Minibinder design against the Clostridia ribonuclease P protein component

Target sequence: MKRCYSLKRNKEFRRVYRNGKTVGSHTLVLIYLSGRQPEKRIGFAVGKKIGSAVVRNRVKRRLREAVTPLLPEIAPGCRLIFIARLPILDASFQEIESTVRRLVQKAGLLG

Starting binder: QKIIEFDLDIDNPEEGLEFVELILEAAKKYLKENGGGDKIMVEFYKEMLEMREDLLEEIKKNQ

Folding the sequences together gives this model.
């Protein structure tokens, strides 16, 4: 996956926040929208309330690992923003993986 | 076929405030459309309000 380090330079994510739909869970919130271009764009937001930089990086890694196997099943051109909530710290990897799938499915994005 | 991943910094003071306010609008829209009885999304909305206040205070300290 290719990484972009500045959200300020990606107006597509502003469009997702502004115009996207939302589904939520105990550990994660998903904001999503269809894009015009075929590539999938996925953002992870893990705020300071989650913990130290080490803890936040671990949460991002676990989210990335949970989302990556699902990517081939997700509709093309999707823009997804996953926002971590504090209870994610107590979730097993299996819980995170099932939650990611459930949110994407509720969004109607599983093909 | 191409997948692009981003790390989003919603805790950056001024940039983060913009995104937190957009997140609040998204959550508010959700709650209006689905009723105020979704406890999960009500609590998420409150969490984002707290983050917004923290960011505003941080911006004030930097002025």

The site on this ribonuclease P protein combines an exposed strand (Lys40 to Phe44), a hydrophobic patch (Phe13, Tyr17, Val29, Ile81, Ile83) and a basic rim (Arg14, Lys48, Lys49, Lys60, Arg64, Arg85). The binder pairs its own strand with the target's and lays two helices across the patch. All structures and outcomes here are computed predictions, untested by experiment.

Mutations always refer to the binder. Each mutant is made from, and compared with, the best design so far, called the parent sequence.

1. Lys2Met + Asp11Trp + Glu18Gln + Phe44Met. In the parent sequence, Lys2 pairs with the backbone of target Lys40, Asp11 touches target Lys48, and Glu18 forms a salt bridge with target Arg14. Binder Phe44 rests on target Val29, Ile83 and Arg85. The result is a large loss of predicted affinity. No reliable binding pose emerges. Losing the aromatic ring may matter, but the four mutations cannot be separated.

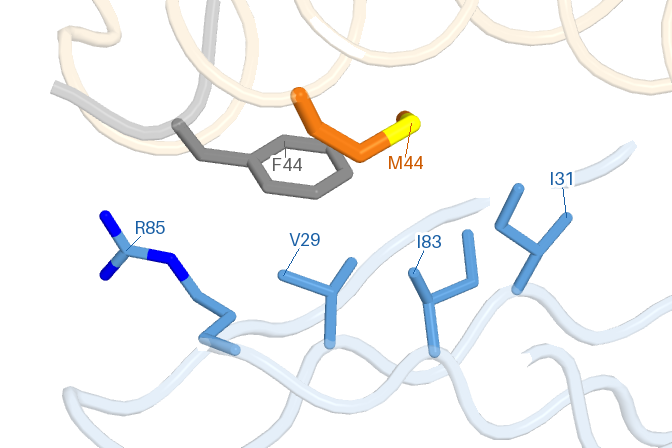
Phe44Met beside target Val29, Ile31, Ile83 and Arg85, with the old side chain gray, the new one orange and target residues blue. In every panel, a dashed line is a polar contact in that particular model; the text follows the consensus of the predictions, so the two can differ.

2. Glu18Asp + Ile23Ala + Glu47Asp + Glu58Arg. Glu18 and Glu47 pair with target Arg14 and Arg85, Ile23 lies against target Tyr17 and Ile83, and Glu58 grazes target Lys48. With these mutations, the binder is expected to bind about as tightly, and the parent sequence stays. Asp18 and Ala23 keep only faint contact, Asp47 retains its salt bridge, and Arg58 puts a like charge beside target Lys48. New contacts may compensate: binder Phe19 reaches target Ala45 and Ile83, and binder Glu43 pairs with target Arg85.

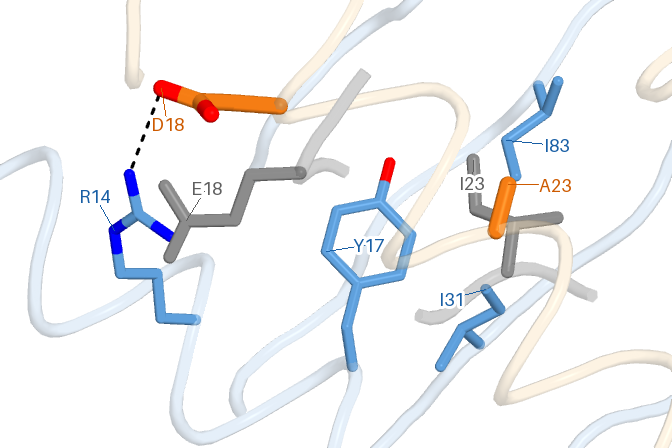
Glu18Asp and Ile23Ala with target Arg14, Tyr17, Ile31 and Ile83.

3. Asp54Glu. Asp54, in the second helix, only just reaches target Lys49. Against the target, this mutant is predicted to perform on par with the parent sequence and is not kept. The longer side chain forms a salt bridge with that lysine, apparently worth little alone.

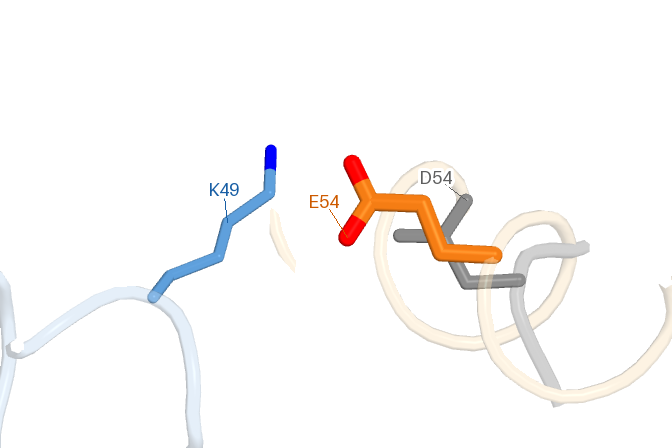
Asp54Glu beside target Lys49.

4. Glu50Leu. Glu50, a turn earlier, forms a salt bridge with target Lys49. Predicted affinity stays about level, and the parent sequence stands. Leucine only brushes the lysine, while binder Ile10 gains contact with target Val46. This charge pair seems dispensable.

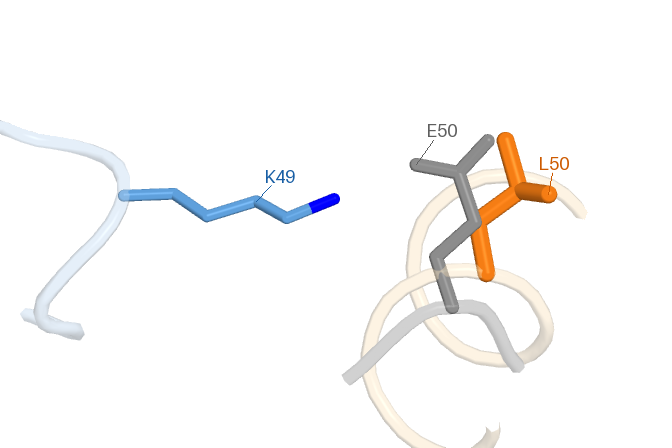
Glu50Leu beside target Lys49.

5. Glu18Leu. Glu18, in the first helix, pairs with target Arg14. With leucine here, the binder is expected to bind about as tightly, and the mutation is not adopted. Leu18 meets target Leu7, so a hydrophobic contact may offset the lost salt bridge.

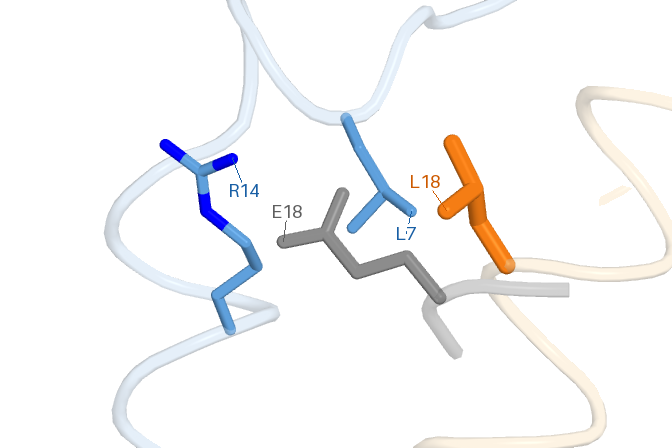
Glu18Leu with target Leu7 and Arg14.

6. Lys2Ser + Glu15Lys + Glu18Ile + Phe44Met. Lys2 bonds to the backbone of target Lys40, Glu15 skims target Leu7 and Lys8, and Glu18 pairs with target Arg14. Binder Phe44 covers target Val29, Ile83 and Arg85. This mutant is predicted to perform far worse than the parent sequence. It has no dependable pose. Phe44Met is again a suspect, but positions 2 and 18 also change in mutant 1, and Lys15 adds positive charge near a basic surface.

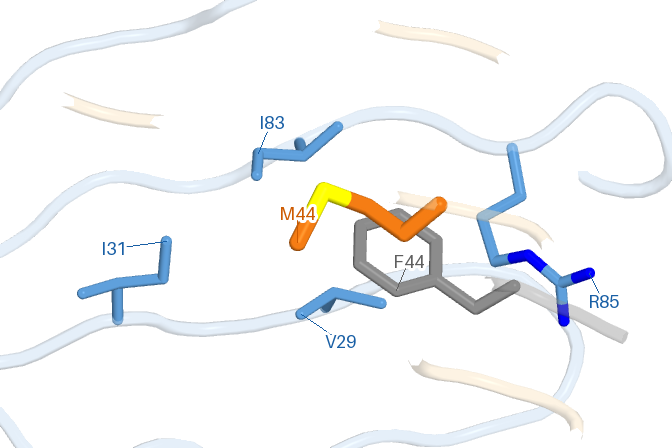
Phe44Met with target Val29, Ile31, Ile83 and Arg85.

7. Leu8Met + Ile40Leu + Phe44Tyr + Glu58Phe. Leu8, just past the strand, bonds to the backbone of target Phe44 and nestles against it and target Ala45 and Ile81. Ile40 touches target Ser25, binder Phe44 sits on the hydrophobic patch, and Glu58 grazes target Lys48. Predicted affinity falls sharply. The binder cannot be placed with any certainty. Disturbed packing at position 8 or 44 is plausible, though neither is tested alone.

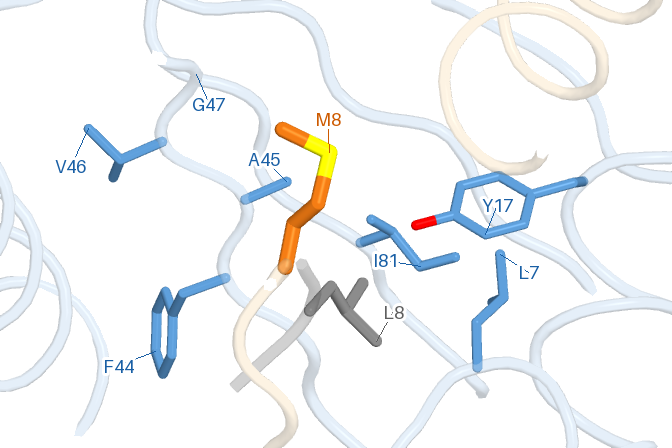
Leu8Met among target Leu7, Tyr17, Phe44, Ala45, Val46, Gly47 and Ile81.

8. Glu5Lys. Glu5, on the strand, touches target Met1 and Phe44 and pairs with target Arg64. With the charge reversed, the binder is expected to bind about as tightly, leaving the parent sequence in place. Lys5 contacts target Ile42 and hydrogen-bonds to target Thr68, while binder Ile10 meets target Val46. An acid appears unnecessary here.

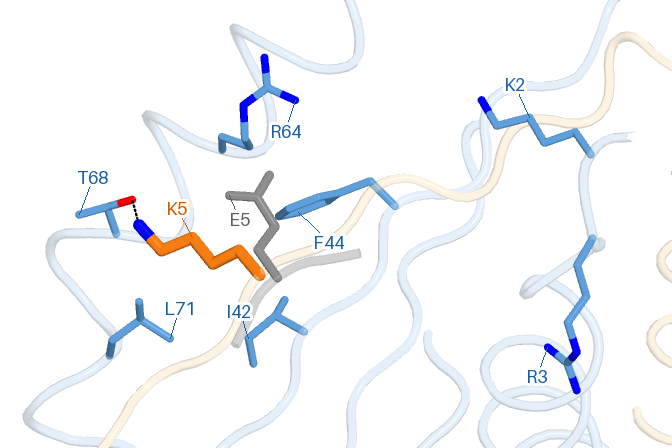
Glu5Lys with nearby target residues, including Ile42, Phe44, Arg64 and Thr68.

9. Glu15Gln + Glu18Pro + Phe19Ser + Ala26Glu. In the first helix, Glu18 pairs with target Arg14 and Phe19 rests on target Leu7 and Tyr17. Glu15 lightly touches target Leu7 and Lys8, as Ala26 does target Tyr17, Thr22 and Ile31. This mutant is predicted to perform worse than the parent sequence. Positions 15, 18 and 19 hold no lasting contact, while Glu26 meets target Ile31. Likely costs include the lost hydrophobic side chain and a proline within a helix.

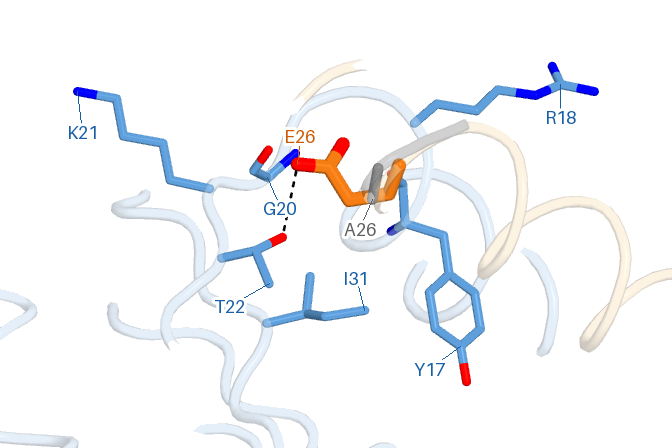
Ala26Glu with target Tyr17, Arg18, Gly20, Lys21, Thr22 and Ile31.

10. Glu47Ile. Glu47, in the second helix, forms a salt bridge with target Arg85. This single mutation brings a large loss of predicted affinity. No credible pose remains. Since aspartate preserves the bridge and is tolerated in mutant 2, an acid here probably helps anchor the helix.

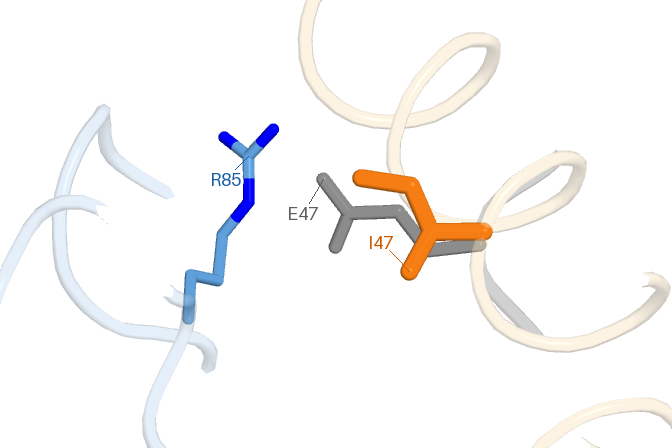
Glu47Ile beside target Arg85.

11. Phe19Ile + Glu43Ser + Met48Tyr + Asp54Glu. Phe19 lies on target Leu7 and Tyr17, Glu43 and Asp54 just reach target Arg85 and Lys49 respectively, and Met48 has no regular partner. With these mutations, the binder is expected to bind more tightly, and it becomes the parent sequence. Ile19 keeps target Tyr17, Ser43 hydrogen-bonds to target Arg85, Tyr48 reaches target Ile83, and Glu54 pairs with target Lys49. Asp54Glu is neutral alone, so the gain probably involves the other mutations.

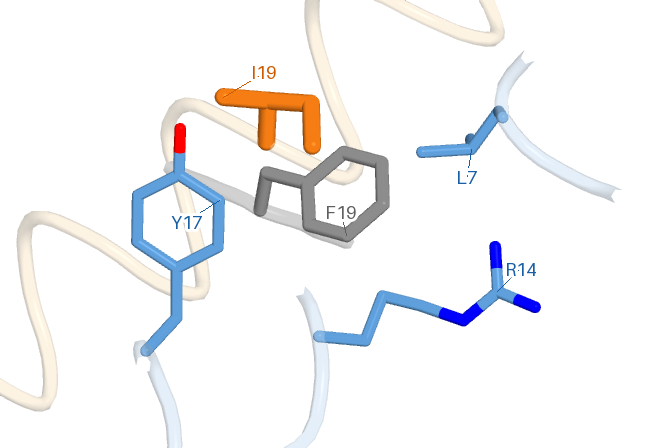
Phe19Ile with target Leu7, Arg14 and Tyr17.

12. Glu5Ala + Lys29Arg + Met51Ile + Leu55Tyr. Glu5 touches target Phe44 and pairs with target Arg64, Lys29 skims target Arg18 to Gly20, Met51 rests on target Lys49, and Leu55 makes no consistent contact. Predicted affinity rises, and all four mutations carry forward. Arg29 hydrogen-bonds to the backbone of target Tyr17, Arg18 and Gly20, a role suited to its branched guanidinium group. Tyr55 lies against target Lys48, Ala5 and Ile51 retain target Phe44 and Lys49, and binder Met41 gains target Thr22. Arg29 and Tyr55 are plausible contributors, though neither is isolated.

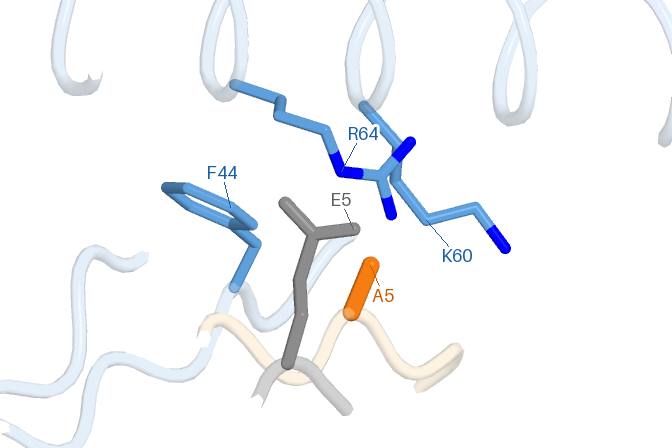
Glu5Ala with target Phe44, Lys60 and Arg64, the old binder overlaid on the new pose.

13. Glu15Asp + Leu22Phe + Tyr30Gly + Glu54Asp. Leu22 and Tyr30 rest on target Tyr17 and Thr22, while neither glutamate holds a stable contact in this parent sequence. Against the target, the mutant is predicted to perform worse. Asp15 pairs with target Lys8, Phe22 spans target Arg14 and Tyr17, and binder Ala26 meets target Ile31. However, Gly30 hardly reaches target Thr22, and binder Met41 loses it. That lost packing, or glycine's tendency to loosen helices, may outweigh the additions.

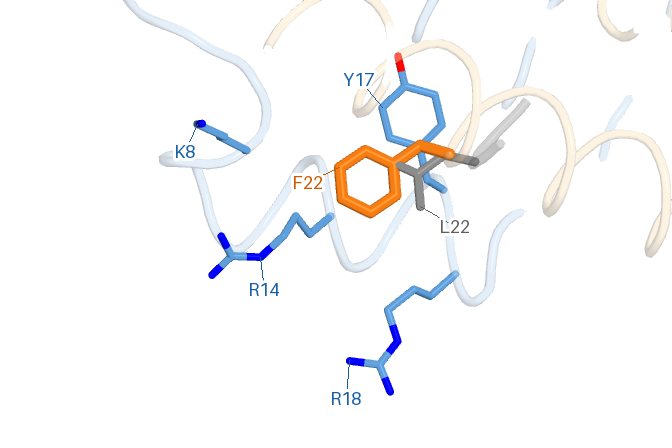
Leu22Phe with target Lys8, Arg14, Tyr17 and Arg18.

14. Gly16Asp. Gly16, in the first helix, has no persistent target contact. With aspartate here, the binder is expected to bind more tightly, and it becomes the parent sequence. Asp16 has no partner either, but binder Lys2 gains target Glu39, and binder Ile10 touches target Ala45 and bonds to the backbone of target Val46. The effect seems indirect, perhaps through a steadier helix or added negative charge near a basic target.

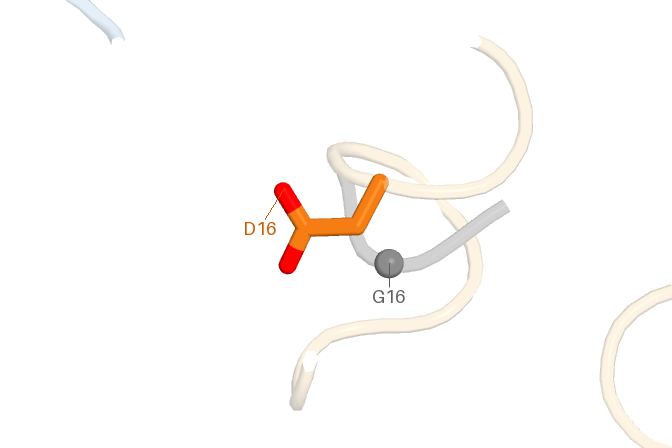
Gly16Asp, with no target residue close enough to draw.

15. Tyr30Phe. Tyr30 leans on target Thr22. Predicted affinity is essentially unchanged, and tyrosine stays. Phenylalanine keeps the contact, suggesting that the hydroxyl adds little.

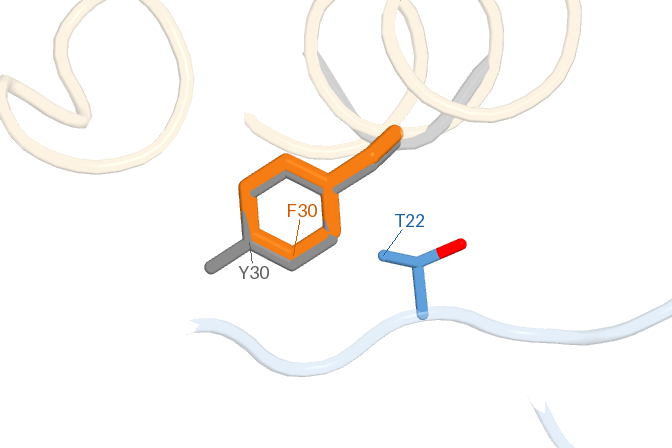
Tyr30Phe beside target Thr22.

16. Glu21Asn. Glu21, in the first helix, has no regular target partner. With asparagine, the binder is expected to bind about as tightly, and the parent sequence stands. Asn21 also stays clear of the target, and binder Gln1 loses a hydrogen bond to target Lys40 at no evident cost.

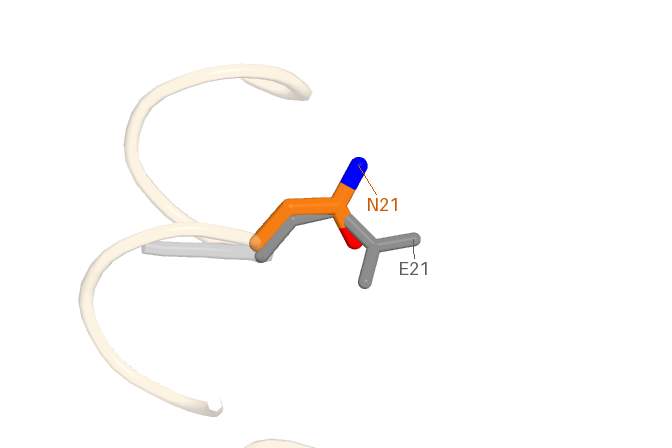
Glu21Asn, with no target residue near enough to show.

17. Glu50Gln. Glu50 holds no lasting contact in the current parent sequence. The mutant is predicted to perform on par with it and is not kept. Gln50 brushes target Lys49, and binder Ala5 loses target Met1. As with leucine earlier, the position appears tolerant.

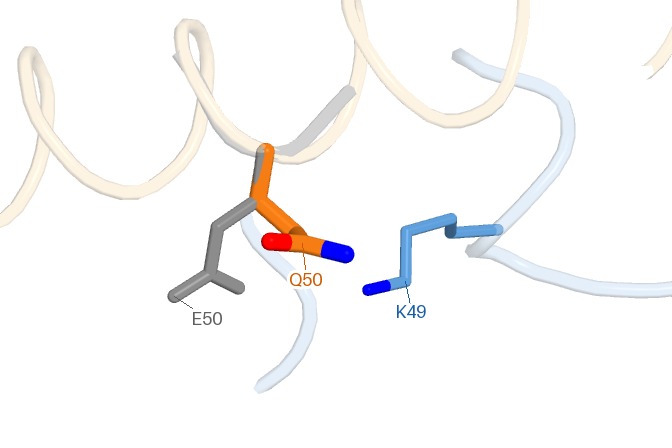
Glu50Gln beside target Lys49.

The best design is mutant 14, which carries Glu5Ala + Gly16Asp + Phe19Ile + Lys29Arg + Glu43Ser + Met48Tyr + Met51Ile + Asp54Glu + Leu55Tyr. It is predicted to bind far better than the starting binder, and its interface is modelled with confidence.

Final binder: QKIIAFDLDIDNPEEDLEIVELILEAAKRYLKENGGGDKIMVSFYKEYLEIREEYLEEIKKNQ

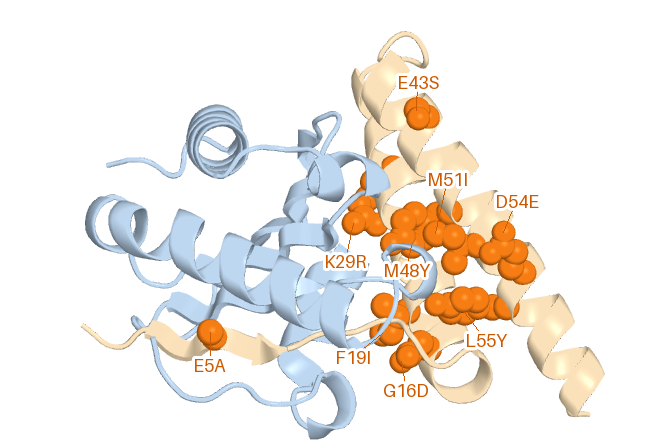
The final complex, with the target pale blue, the binder pale orange and side chains that differ from the start as orange spheres.

The predictions favor a binder whose residues 2 to 10 pair with the target backbone between Lys40 and Lys48, with hydrophobic side chains at 3, 6, 8 and 10. On the helices, they favor hydrophobic residues at 19, 22 and 23 around target Tyr17, an aromatic ring at 30 against target Thr22, and phenylalanine at 44 over target Val29 and Ile83. Single mutations give the clearest support to an acid at 47, facing target Arg85, and to aspartate over glycine at 16. Binder Arg29, Ser43, Tyr48 and Tyr55 are favored only as members of groups.

Binder positions 5, 18, 21, 50 and 54 tolerate the single substitutions tried, so a salt bridge to the basic rim is not automatically valuable. The predictions argue against removing the acid at 47. Less directly, since these changes come in combinations, they also argue against replacing binder Phe44, putting a small polar residue at 19, or introducing proline or glycine into the first helix.